Side-chain edits in a nanobody against C3NG28

The target is the protein with UniProt accession C3NG28, or a domain of it: MLIIIRPSGEIALKSPRSRRNFEHTLANNIRSVIKEGKIWRSQGVLFLEVNDNNKNIEELSKVFGIASFSPVMSIKSYNNNLEDIINKAKEVFAEIVKGKIFSVRAKRIGSHNFTSLDVQRKVGEALYPFSRGVNLENPEVEVFIEIRNDVAYFYYKIIKGPRGLPVGVAGKTVVLFSGGIDSPVATWMMMKRGSIPVILNFNLGGSVHRKFVLEELSVLRKWSGGHKLKLFIVNGTDVLIKLSQIEKRNRVVMLKRVMYKVAERLCDKANAKSITTGESLSQVSSQTMTNLYVTEYGIKYPIFRPLIGFDKEEIVELARKIGTYEYSIKLPEYCAISTKARTSVELDEVLKDEENLNIDYEKVLENSEVIEI

The starting binder is a nanobody of 119 residues: EVQLVESGGGLVKPGGSLRLSCAASGFTFSRYWAAWFRQAPGKEREFVSKIHTTGDTHYADSVKGRFTISRDNAKNSLYLQMNSLRAEDTAVYYCARWGREINDMMDIWGQGTLVTVSS

Backbone model:
Amino acid sequence: MLIIIRPSGEIALKSPRSRRNFEHTLANNIRSVIKEGKIWRSQGVLFLEVNDNNKNIEELSKVFGIASFSPVMSIKSYNNNLEDIINKAKEVFAEIVKGKIFSVRAKRIGSHNFTSLDVQRKVGEALYPFSRGVNLENPEVEVFIEIRNDVAYFYYKIIKGPRGLPVGVAGKTVVLFSGGIDSPVATWMMMKRGSIPVILNFNLGGSVHRKFVLEELSVLRKWSGGHKLKLFIVNGTDVLIKLSQIEKRNRVVMLKRVMYKVAERLCDKANAKSITTGESLSQVSSQTMTNLYVTEYGIKYPIFRPLIGFDKEEIVELARKIGTYEYSIKLPEYCAISTKARTSVELDEVLKDEENLNIDYEKVLENSEVIEI
Amino acid sequence: EVQLVESGGGLVKPGGSLRLSCAASGFTFSRYWAAWFRQAPGKEREFVSKIHTTGDTHYADSVKGRFTISRDNAKNSLYLQMNSLRAEDTAVYYCARWGREINDMMDIWGQGTLVTVSS
């Protein structure tokens, strides 16, 4: 089975050198996901030759950088022989248009002794006897002919990909991954921009927390373009014990600052240039404008919050689409950062508490469990 | 009223063993994590061990492999089996309820039971 794979439109807008690099990365990612296929680049598309099965279609649908893809039939058409194209179109499309209102779309790349309109007209005429009629605006089925130099490709399915950029083109980001609903979605969004996530989890809930984090990452691994996901698990108990020494209203923001400080050290270790969180503005009291300002104060890496403007229902919709929602909702109550009291902090007070706690962030990271998924 | 009452402390020789108990009353013990802390003379109170509602445990490095935390939800009781005791284990041992909210972590404490490890 031969498949035409169309890179995301954003890749097409790159300079020629960047476009080649992005297409090469995309091809490598597809090769990592589709183990037994042959893949090559040609004039702005990728071709994948692979055994026919539904697993390959499902896997391709999760590769960032793909706008769409189509299984195709093909012929070589020496001397731009339109009759060969018409005959092959009848062979491929007769059953597809049988008893249906249809349309024909044609596209050409290269030099030919006919136009795309000629192809559309002649193929439409040849298919018409099998059909119930033609409607260019609202057909029941649309068939496609793509002529690339001396090869004609025939398809009637266009399968959507996830778009975005190939994982690997945008460097690494350290993701603070709680395992709730939001952090897996934030991870997915950063992969969609071509970033490789390095996962940092503060385990607050023991073996149950660890189990569901691993299950969520197994799901996200299907979206990583074949890149393994490196997970650092920090035991959060020692941190929580220290936090019991400070004012209650400051504890949530302080815990997040500890997480950010450990994430800084992981950025240095992993050569990542940013920290990513699943935080959205005003979703909870610890995520007000003021509290987010205090949380990130003095952190040397940019903090990316891809969900900052998202409504909770929008995040849930994405979590369901990605496949992480069913695991995120199973986390027990002790796994989440929770408070019924309003969190309203002052920067100077938080910084003084942080100084007094004197946490060795490097040691916290060194004591982490490291897993490759 | 919500209470935690420790028992089982005493004098023991180095290398010996003790079993501490903590009786909980006035709340649904099975719904809460529980922990042991200790405070040696002149020192700050330090974490020893905790146990989750699921049975998961965590130990301070200084006691790992020597102490075992357990619970019996039917008897509303928390236990600490202390083996291979050392002089530095001498302290008042406290039972604590681990609260459900970050603002109310160790929210209930027992009165403590003294453990002395001495020749």
């Amino acid at each position: 089975m031969l498949i035409i794979i169309r890179p995301s439109g954003e890749i097409a807008l790159k300079s020629p050198r960047s476009r080649r690099n992005f297409e090469h990365t995309l091809a490598n990612n597809i090769r990592s996901v589709i183990k037994e296929g042959k893949i090559w680049r040609s004039q702005g598309v990728l071709f994948l030759e692979v055994n026919d099965n539904n697993k390959n279609i499902e896997e391709l649908s999760k590769v960032f950088g793909i706008a769409s893809f189509s299984p195709v039939m093909s012929i070589k058409s020496y001397n731009n022989n339109l009759e060969d194209i018409i005959n092959k179109a009848k062979e491929v499309f007769a059953e597809i248009v049988k008893g249906k209102i249809f349309s024909v779309r044609a596209k050409r790349i290269g030099s030919h002794n006919f136009t795309s309109l000629d192809v559309q007209r002649k193929v439409g005429e040849a298919l018409y006897p099998f059909s119930r009629g033609v409607n260019l605006e609202n057909p029941e089925v649309e068939v496609f002919i793509e002529i690339r130099n001396d090869v004609a490709y025939f398809y009637y399915k266009i399968i959507k990909g996830p778009r975005g950029l190939p994982v690997g083109v945008a460097g690494k980001t350290v993701v603070l991954f709680s395992g709730g609903i939001d952090s897996p979605v934030a991870t997915w969004m950063m992969m969609k921009r071509g970033s490789i996530p390095v996962i940092l989890n503060f385990n607050l809930g023991g073996s149950v927390h660890r189990k569901f984090v691993l299950e969520e990452l197994s799901v996200l691994r299907k979206w990583s373009g074949g890149h393994k996901l490196k997970l650092f698990i920090v035991n959060g108990t020692d941190v929580l014990i220290k936090l019991s020494q400070i004012e209650k209203r400051n504890r949530v923001v302080m815990l997040k600052r500890v997480m950010y400080k450990v994430a800084e050290r992981l950025c240095d270790k992993a050569n990542a240039k940013s920290i990513t969180t699943g935080e959205s503005l005003s979703q909870v009291s610890s995520q007000t404008m003021t509290n987010l300002y205090v949380t990130e104060y003095g952190i040397k890496y940019p903090i990316f919050r891809p969900l900052i403007g998202f409504d909770k229902e929008e995040i849930v919709e994405l979590a369901r689409k990605i496949g992480t929602y069913e695991y995120s909702i199973k986390l027990p109550e002790y796994c989440a950062i929770s408070t019924k009291a309003r969190t309203s902090v002052e920067l100077d007070e938080v910084l003084k508490d942080e100084e007094n706690l004197n946490i060795d962030y490097e040691k916290v990271l060194e004591n982490s469990e490291v897993i490759e998924i | 009223e919500v209470q935690l009452v420790e028992s089982g402390g005493g004098l023991v020789k180095p290398g010996g063993s003790l079993r501490l108990s903590c009786a909980a009353s006035g709340f649904t013990f099975s719904r809460y994590w529980a922990a042991w802390f200790r405070q040696a003379p002149g020192k700050e109170r330090e974490f020893v061990s905790k146990i989750h509602t699921t049975g998961d445990t965590h130990y301070a490095d200084s006691v790992k492999g020597r102490f075992t935390i357990s619970r019996d939800n039917a008897k509303n009781s928390l236990y600490l089996q202390m083996n291979s005791l050392r002089a530095e284990d001498t302290a008042v041992y406290y039972c604590a309820r681990w609260g459900r909210e970050i603002n109310d972590m160790m929210d209930i404490w027992g009165q403590g039971t003294l453990v002395t490890v001495s020749s």

The site on the target includes a helical surface bearing T237, L240, I241, L243, R251 and V252. Beside it lie the L204–S207 segment and a stretch running from E333 and Y334 into a loop. The nanobody meets the site with all three binding loops (CDR1, CDR2 and CDR3) and part of its framework.

Numbering is sequential along each chain and follows no antibody scheme. Each trial is compared with the parent, the best design so far. All structures and effects on binding described here come from computation, not experiment.

1. R100F/M106T changes two CDR3 residues. R100 forms a salt bridge with target E333 and rests against Y334, while M106 only grazes target S244. The variant scores far below the parent. It cannot be placed on the target with confidence, so its contacts are uncertain. Loss of the arginine is a plausible cause, but the two edits are not separated.

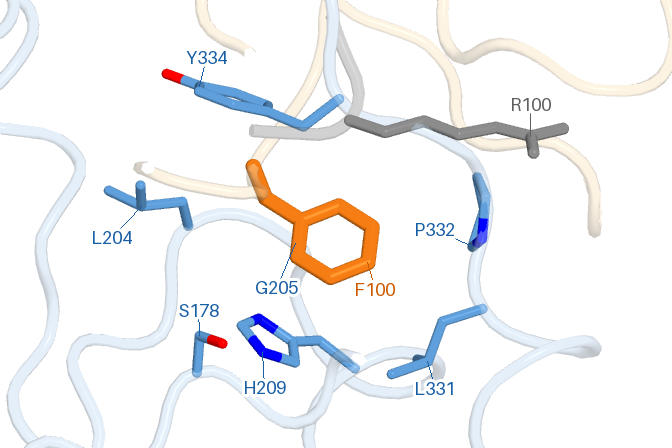
R100F, with the old binder laid onto the new pose, shows the old side chain in gray, the new one in orange and target residues including L204, G205 and Y334 in blue. Each close-up shows one of several predicted models, with close polar atoms joined by dashes; the discussion ignores those that don't recur across predictions.

2. M105A shortens a CDR3 side chain that lies against target L240, L243 and S244. Predicted affinity is lower. Alanine only brushes target S244, R251 and Y334, and binder I102 loses its contacts with R251. A methyl group is probably too small to cover this largely nonpolar patch.

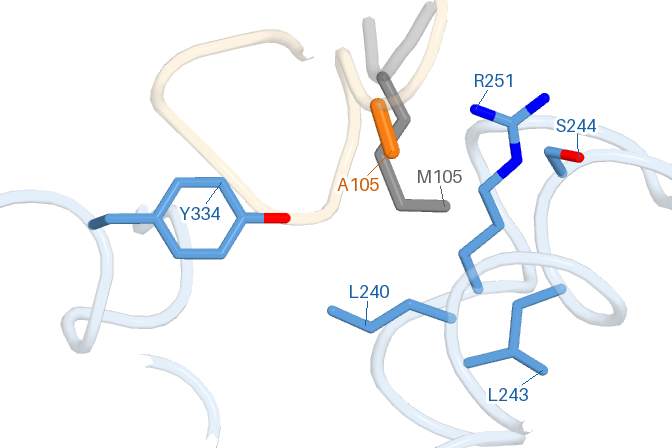
M105A is shown with target L240, L243, S244, R251 and Y334.

3. H52Y/M105L replaces a CDR2 histidine that scarcely reaches target G205 and G206, along with the methionine on target L240, L243 and S244. The pair scores above the parent, and both edits are carried forward. Y52 now lies against the two glycines, whose exposed backbone can accommodate a flat ring, while L105 keeps the methionine's partners. Either the larger ring or the less flexible leucine could account for the gain.

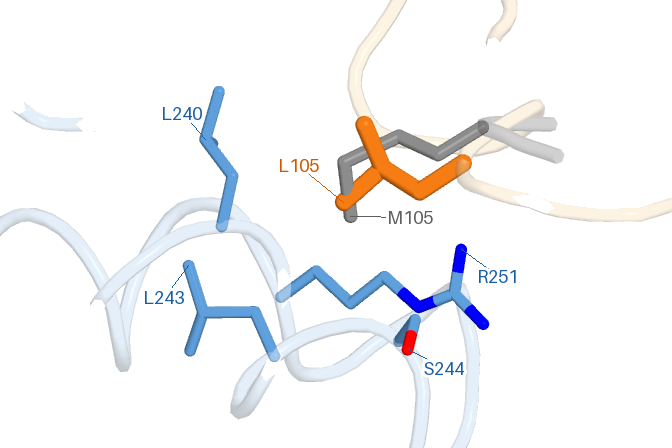
M105L is shown with target L240, L243, S244 and R251.

4. N103D adds a negative charge to CDR3, where the asparagine touches target K248 and hydrogen-bonds to it through the binder backbone. Predicted affinity is about the same, and the parent stays. D103 makes hydrogen bonds with target K248, R251 and T339 and with the backbone of K340 and A341. The added bonds may merely repay the cost of stripping water from a carboxylate.

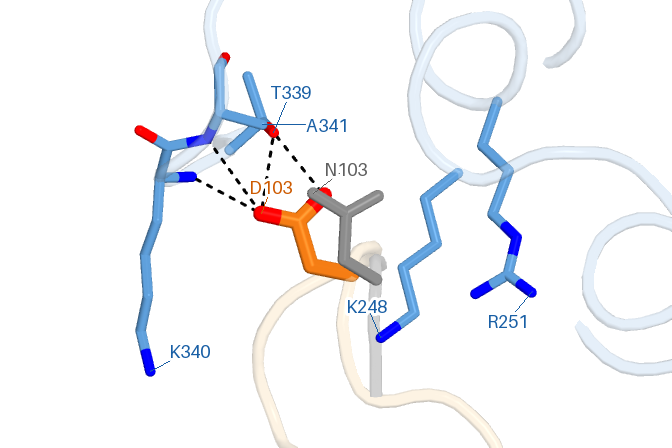
N103D is shown with target K248, R251, T339, K340 and A341.

5. D56N/L105M neutralizes a CDR2 aspartate that hydrogen-bonds to both the side chain and backbone of target S207, and restores methionine on target L240, L243 and S244. The combination is expected to hurt greatly, and it yields no reliable model of the complex. Because methionine is compatible with binding in the starting model, suspicion falls on D56N, whose amide is a weaker hydrogen-bond acceptor than a carboxylate. That edit is not tested alone, however.

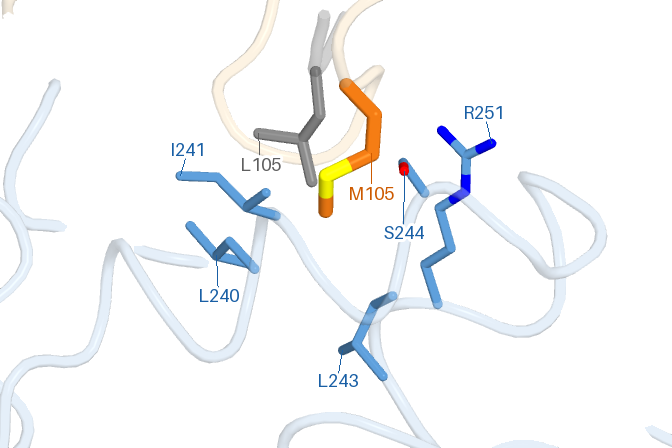
L105M is shown with target L240, I241, L243, S244 and R251.

6. R100H replaces the CDR3 arginine, which in this parent leans on target Y334. Predicted affinity is far lower, and the binder's placement becomes uncertain. Both variants with a ring here fare badly, which suggests a need for arginine's reach or its positive charge near target E333.

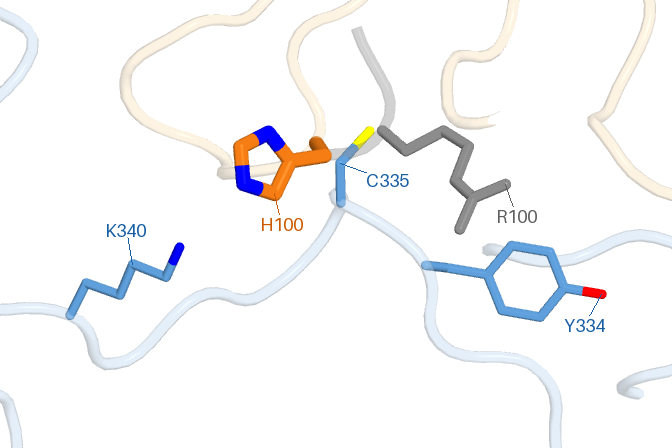
R100H is shown with target Y334, C335 and K340.

7. N103M puts a long nonpolar side chain in place of the asparagine beside target K248. This design scores above the parent and takes its place. M103 reaches target L240, R251, V252 and L255 on the helices and I337, S338 and T339 on the loop, and its backbone hydrogen-bonds to R251 and S338. It takes over the R251 and V252 contacts from binder I102. Nonpolar contact in this pocket is a likely source of the gain.

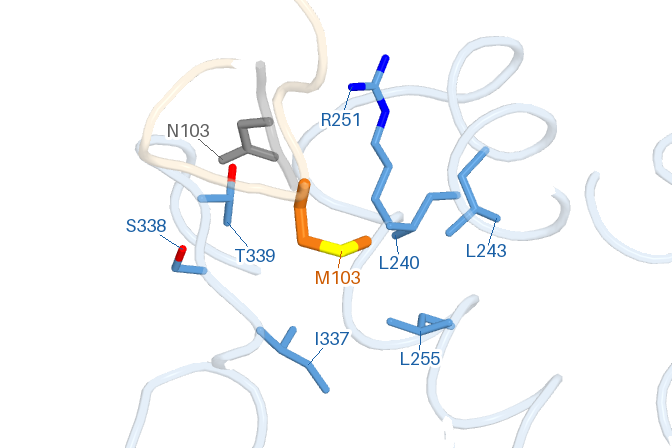
N103M is shown among target residues including L240, R251, L255 and I337.

8. M103T substitutes a short, branched residue for the methionine lodged between the target's helices and loop. The variant scores level with the parent, so methionine is kept. T103 retains only the packing against target V252 and its own backbone hydrogen bond to R251. Filling the whole pocket therefore seems unnecessary. Contact with V252, which methionine and threonine make but asparagine and aspartate do not, may matter more.

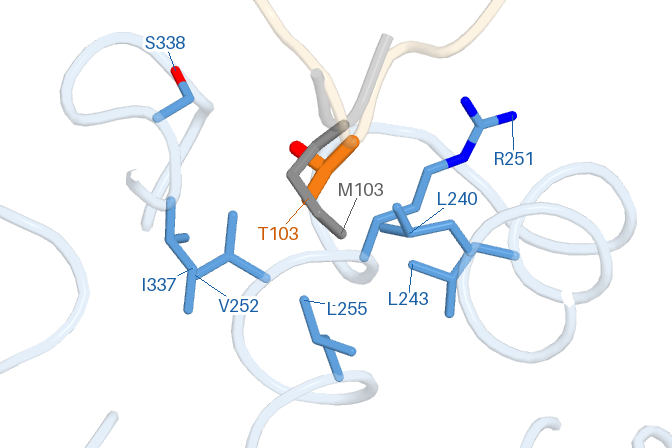
M103T is shown among target residues including L240, R251, V252 and L255.

9. W33M removes a CDR1 ring that sits against target G205 and Y334, at a position whose backbone also hydrogen-bonds to Y334. Predicted affinity is essentially unchanged, and tryptophan stays. M33 keeps only the packing on Y334, while binder T53 and T54 gain hydrogen bonds to target Y334 and S207, respectively. A sizeable nonpolar chain can apparently stand in for the ring, perhaps aided by those bonds.

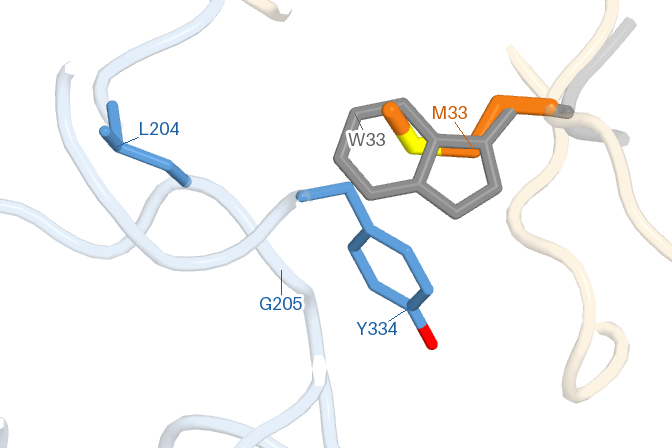
W33M is shown with target L204, G205 and Y334.

10. W33H exchanges the same tryptophan, on target G205 and Y334, for a smaller ring. This edit is expected to hurt. H33 still meets Y334, but binder W98 and M103 lose their respective contacts with target L240 and L255. Since methionine also gives up G205 at no cost, histidine's polarity is the likelier problem.

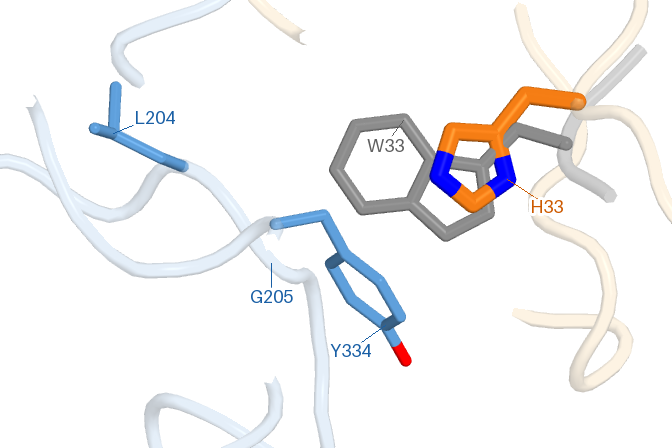
W33H is shown with target L204, G205 and Y334.

11. W33Y sets a phenol ring where the tryptophan meets target G205 and Y334. Predicted affinity is higher, and the variant becomes the parent. Y33 preserves both the packing and the backbone hydrogen bond to Y334. Binder G99 and I102 also gain contacts with that residue, and Y52 gains a hydrogen bond to target N235. Tyrosine may supply enough nonpolar surface while letting the neighboring loops settle more closely.

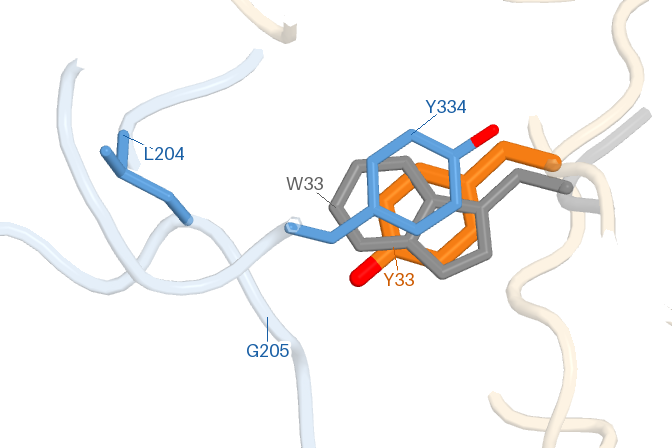
W33Y is shown with target L204, G205 and Y334.

12. Y33W/E101D returns tryptophan to the position on target Y334 and shortens a CDR3 glutamate. E101 lies along target S338, T339 and K340, hydrogen-bonding to S338, with the like charge of E333 nearby. The pair scores below the parent. D101 bonds instead to target T339 and the K340 backbone, and binder Y52 and W98 lose hydrogen bonds. Reversing the previous edit could explain the decline, so the aspartate's own effect is unknown.

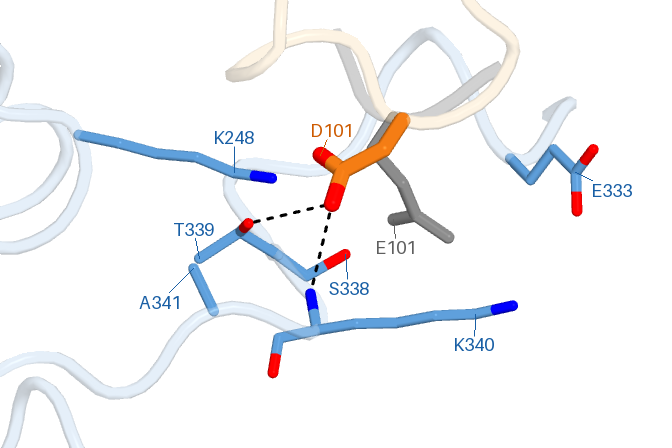
E101D is shown with target residues including E333, S338, T339 and K340.

13. L105T places a small polar residue where leucine covers target L240 and S244. Predicted affinity is much lower. T105 keeps only L240, and the backbones of binder Y33 and W98 lose their hydrogen bonds to target Y334. Taken with the alanine result, this suggests that a large aliphatic side chain here helps seat the rest of the interface.

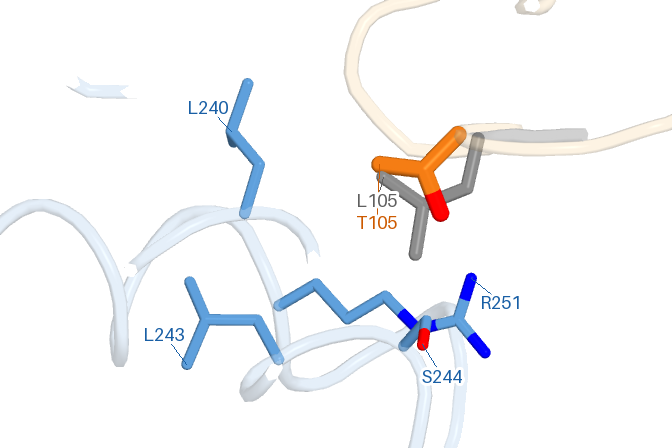
L105T is shown with target L240, L243, S244 and R251.

14. T53M lengthens a CDR2 residue that makes only glancing contact with target Y334. The result scores far below the parent. M53 does press against Y334, but binder Y33 and W98 lose their backbone hydrogen bonds to it, and Y52 loses its bond to target N235. The added bulk probably disturbs an arrangement worth more than the new contact.

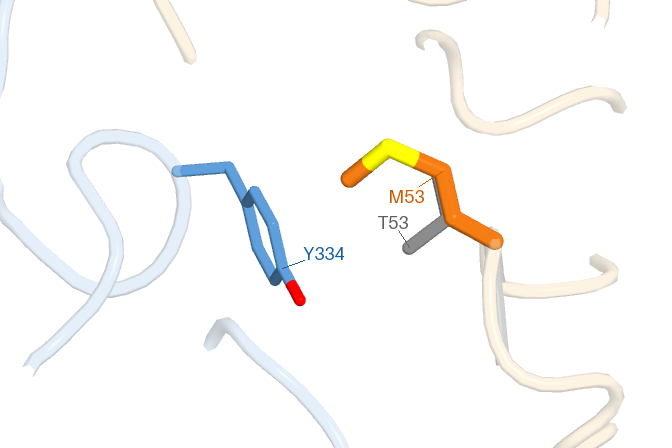
T53M is shown with target Y334.

The best design overall comes from trial 11, carries W33Y/H52Y/N103M/M105L and scores far above the start, with a confidently modelled interface: EVQLVESGGGLVKPGGSLRLSCAASGFTFSRYYAAWFRQAPGKEREFVSKIYTTGDTHYADSVKGRFTISRDNAKNSLYLQMNSLRAEDTAVYYCARWGREIMDLMDIWGQGTLVTVSS

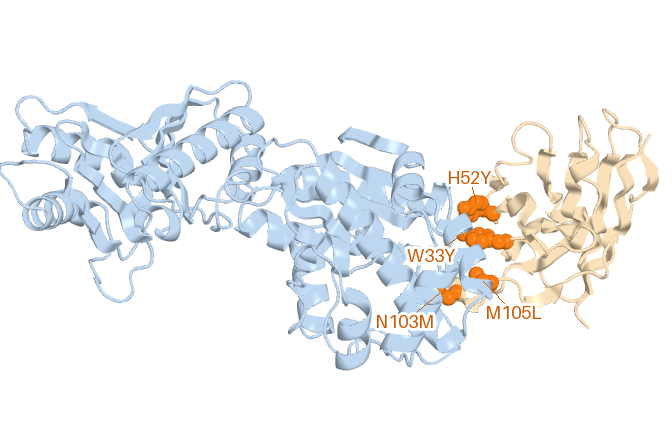
The final complex is shown with the target in pale blue, the binder in pale orange and the side chains that differ from the start as orange spheres.

The predictions favor a binder that covers the target's helical surface with nonpolar side chains. Binder F37, F47, W98 and I102 supply part of that cover in the model, though none is varied. Position 105 does best with a large aliphatic residue such as leucine, and position 103 with methionine or threonine, both of which reach target V252.

Around target Y334, the predictions favor tyrosine at binder position 33, arginine at 100 and the compact threonine at 53. Along target G205–S207 they favor tyrosine at 52 and aspartate at 56, although both preferences rest on paired edits.

The changes to avoid, as computed, are small or polar residues at binder position 105, histidine at 33, a ring at 100 and a long side chain at 53. Extra contacts alone do not ensure higher predicted affinity, especially when they come at the expense of the binder's backbone hydrogen bonds to target Y334.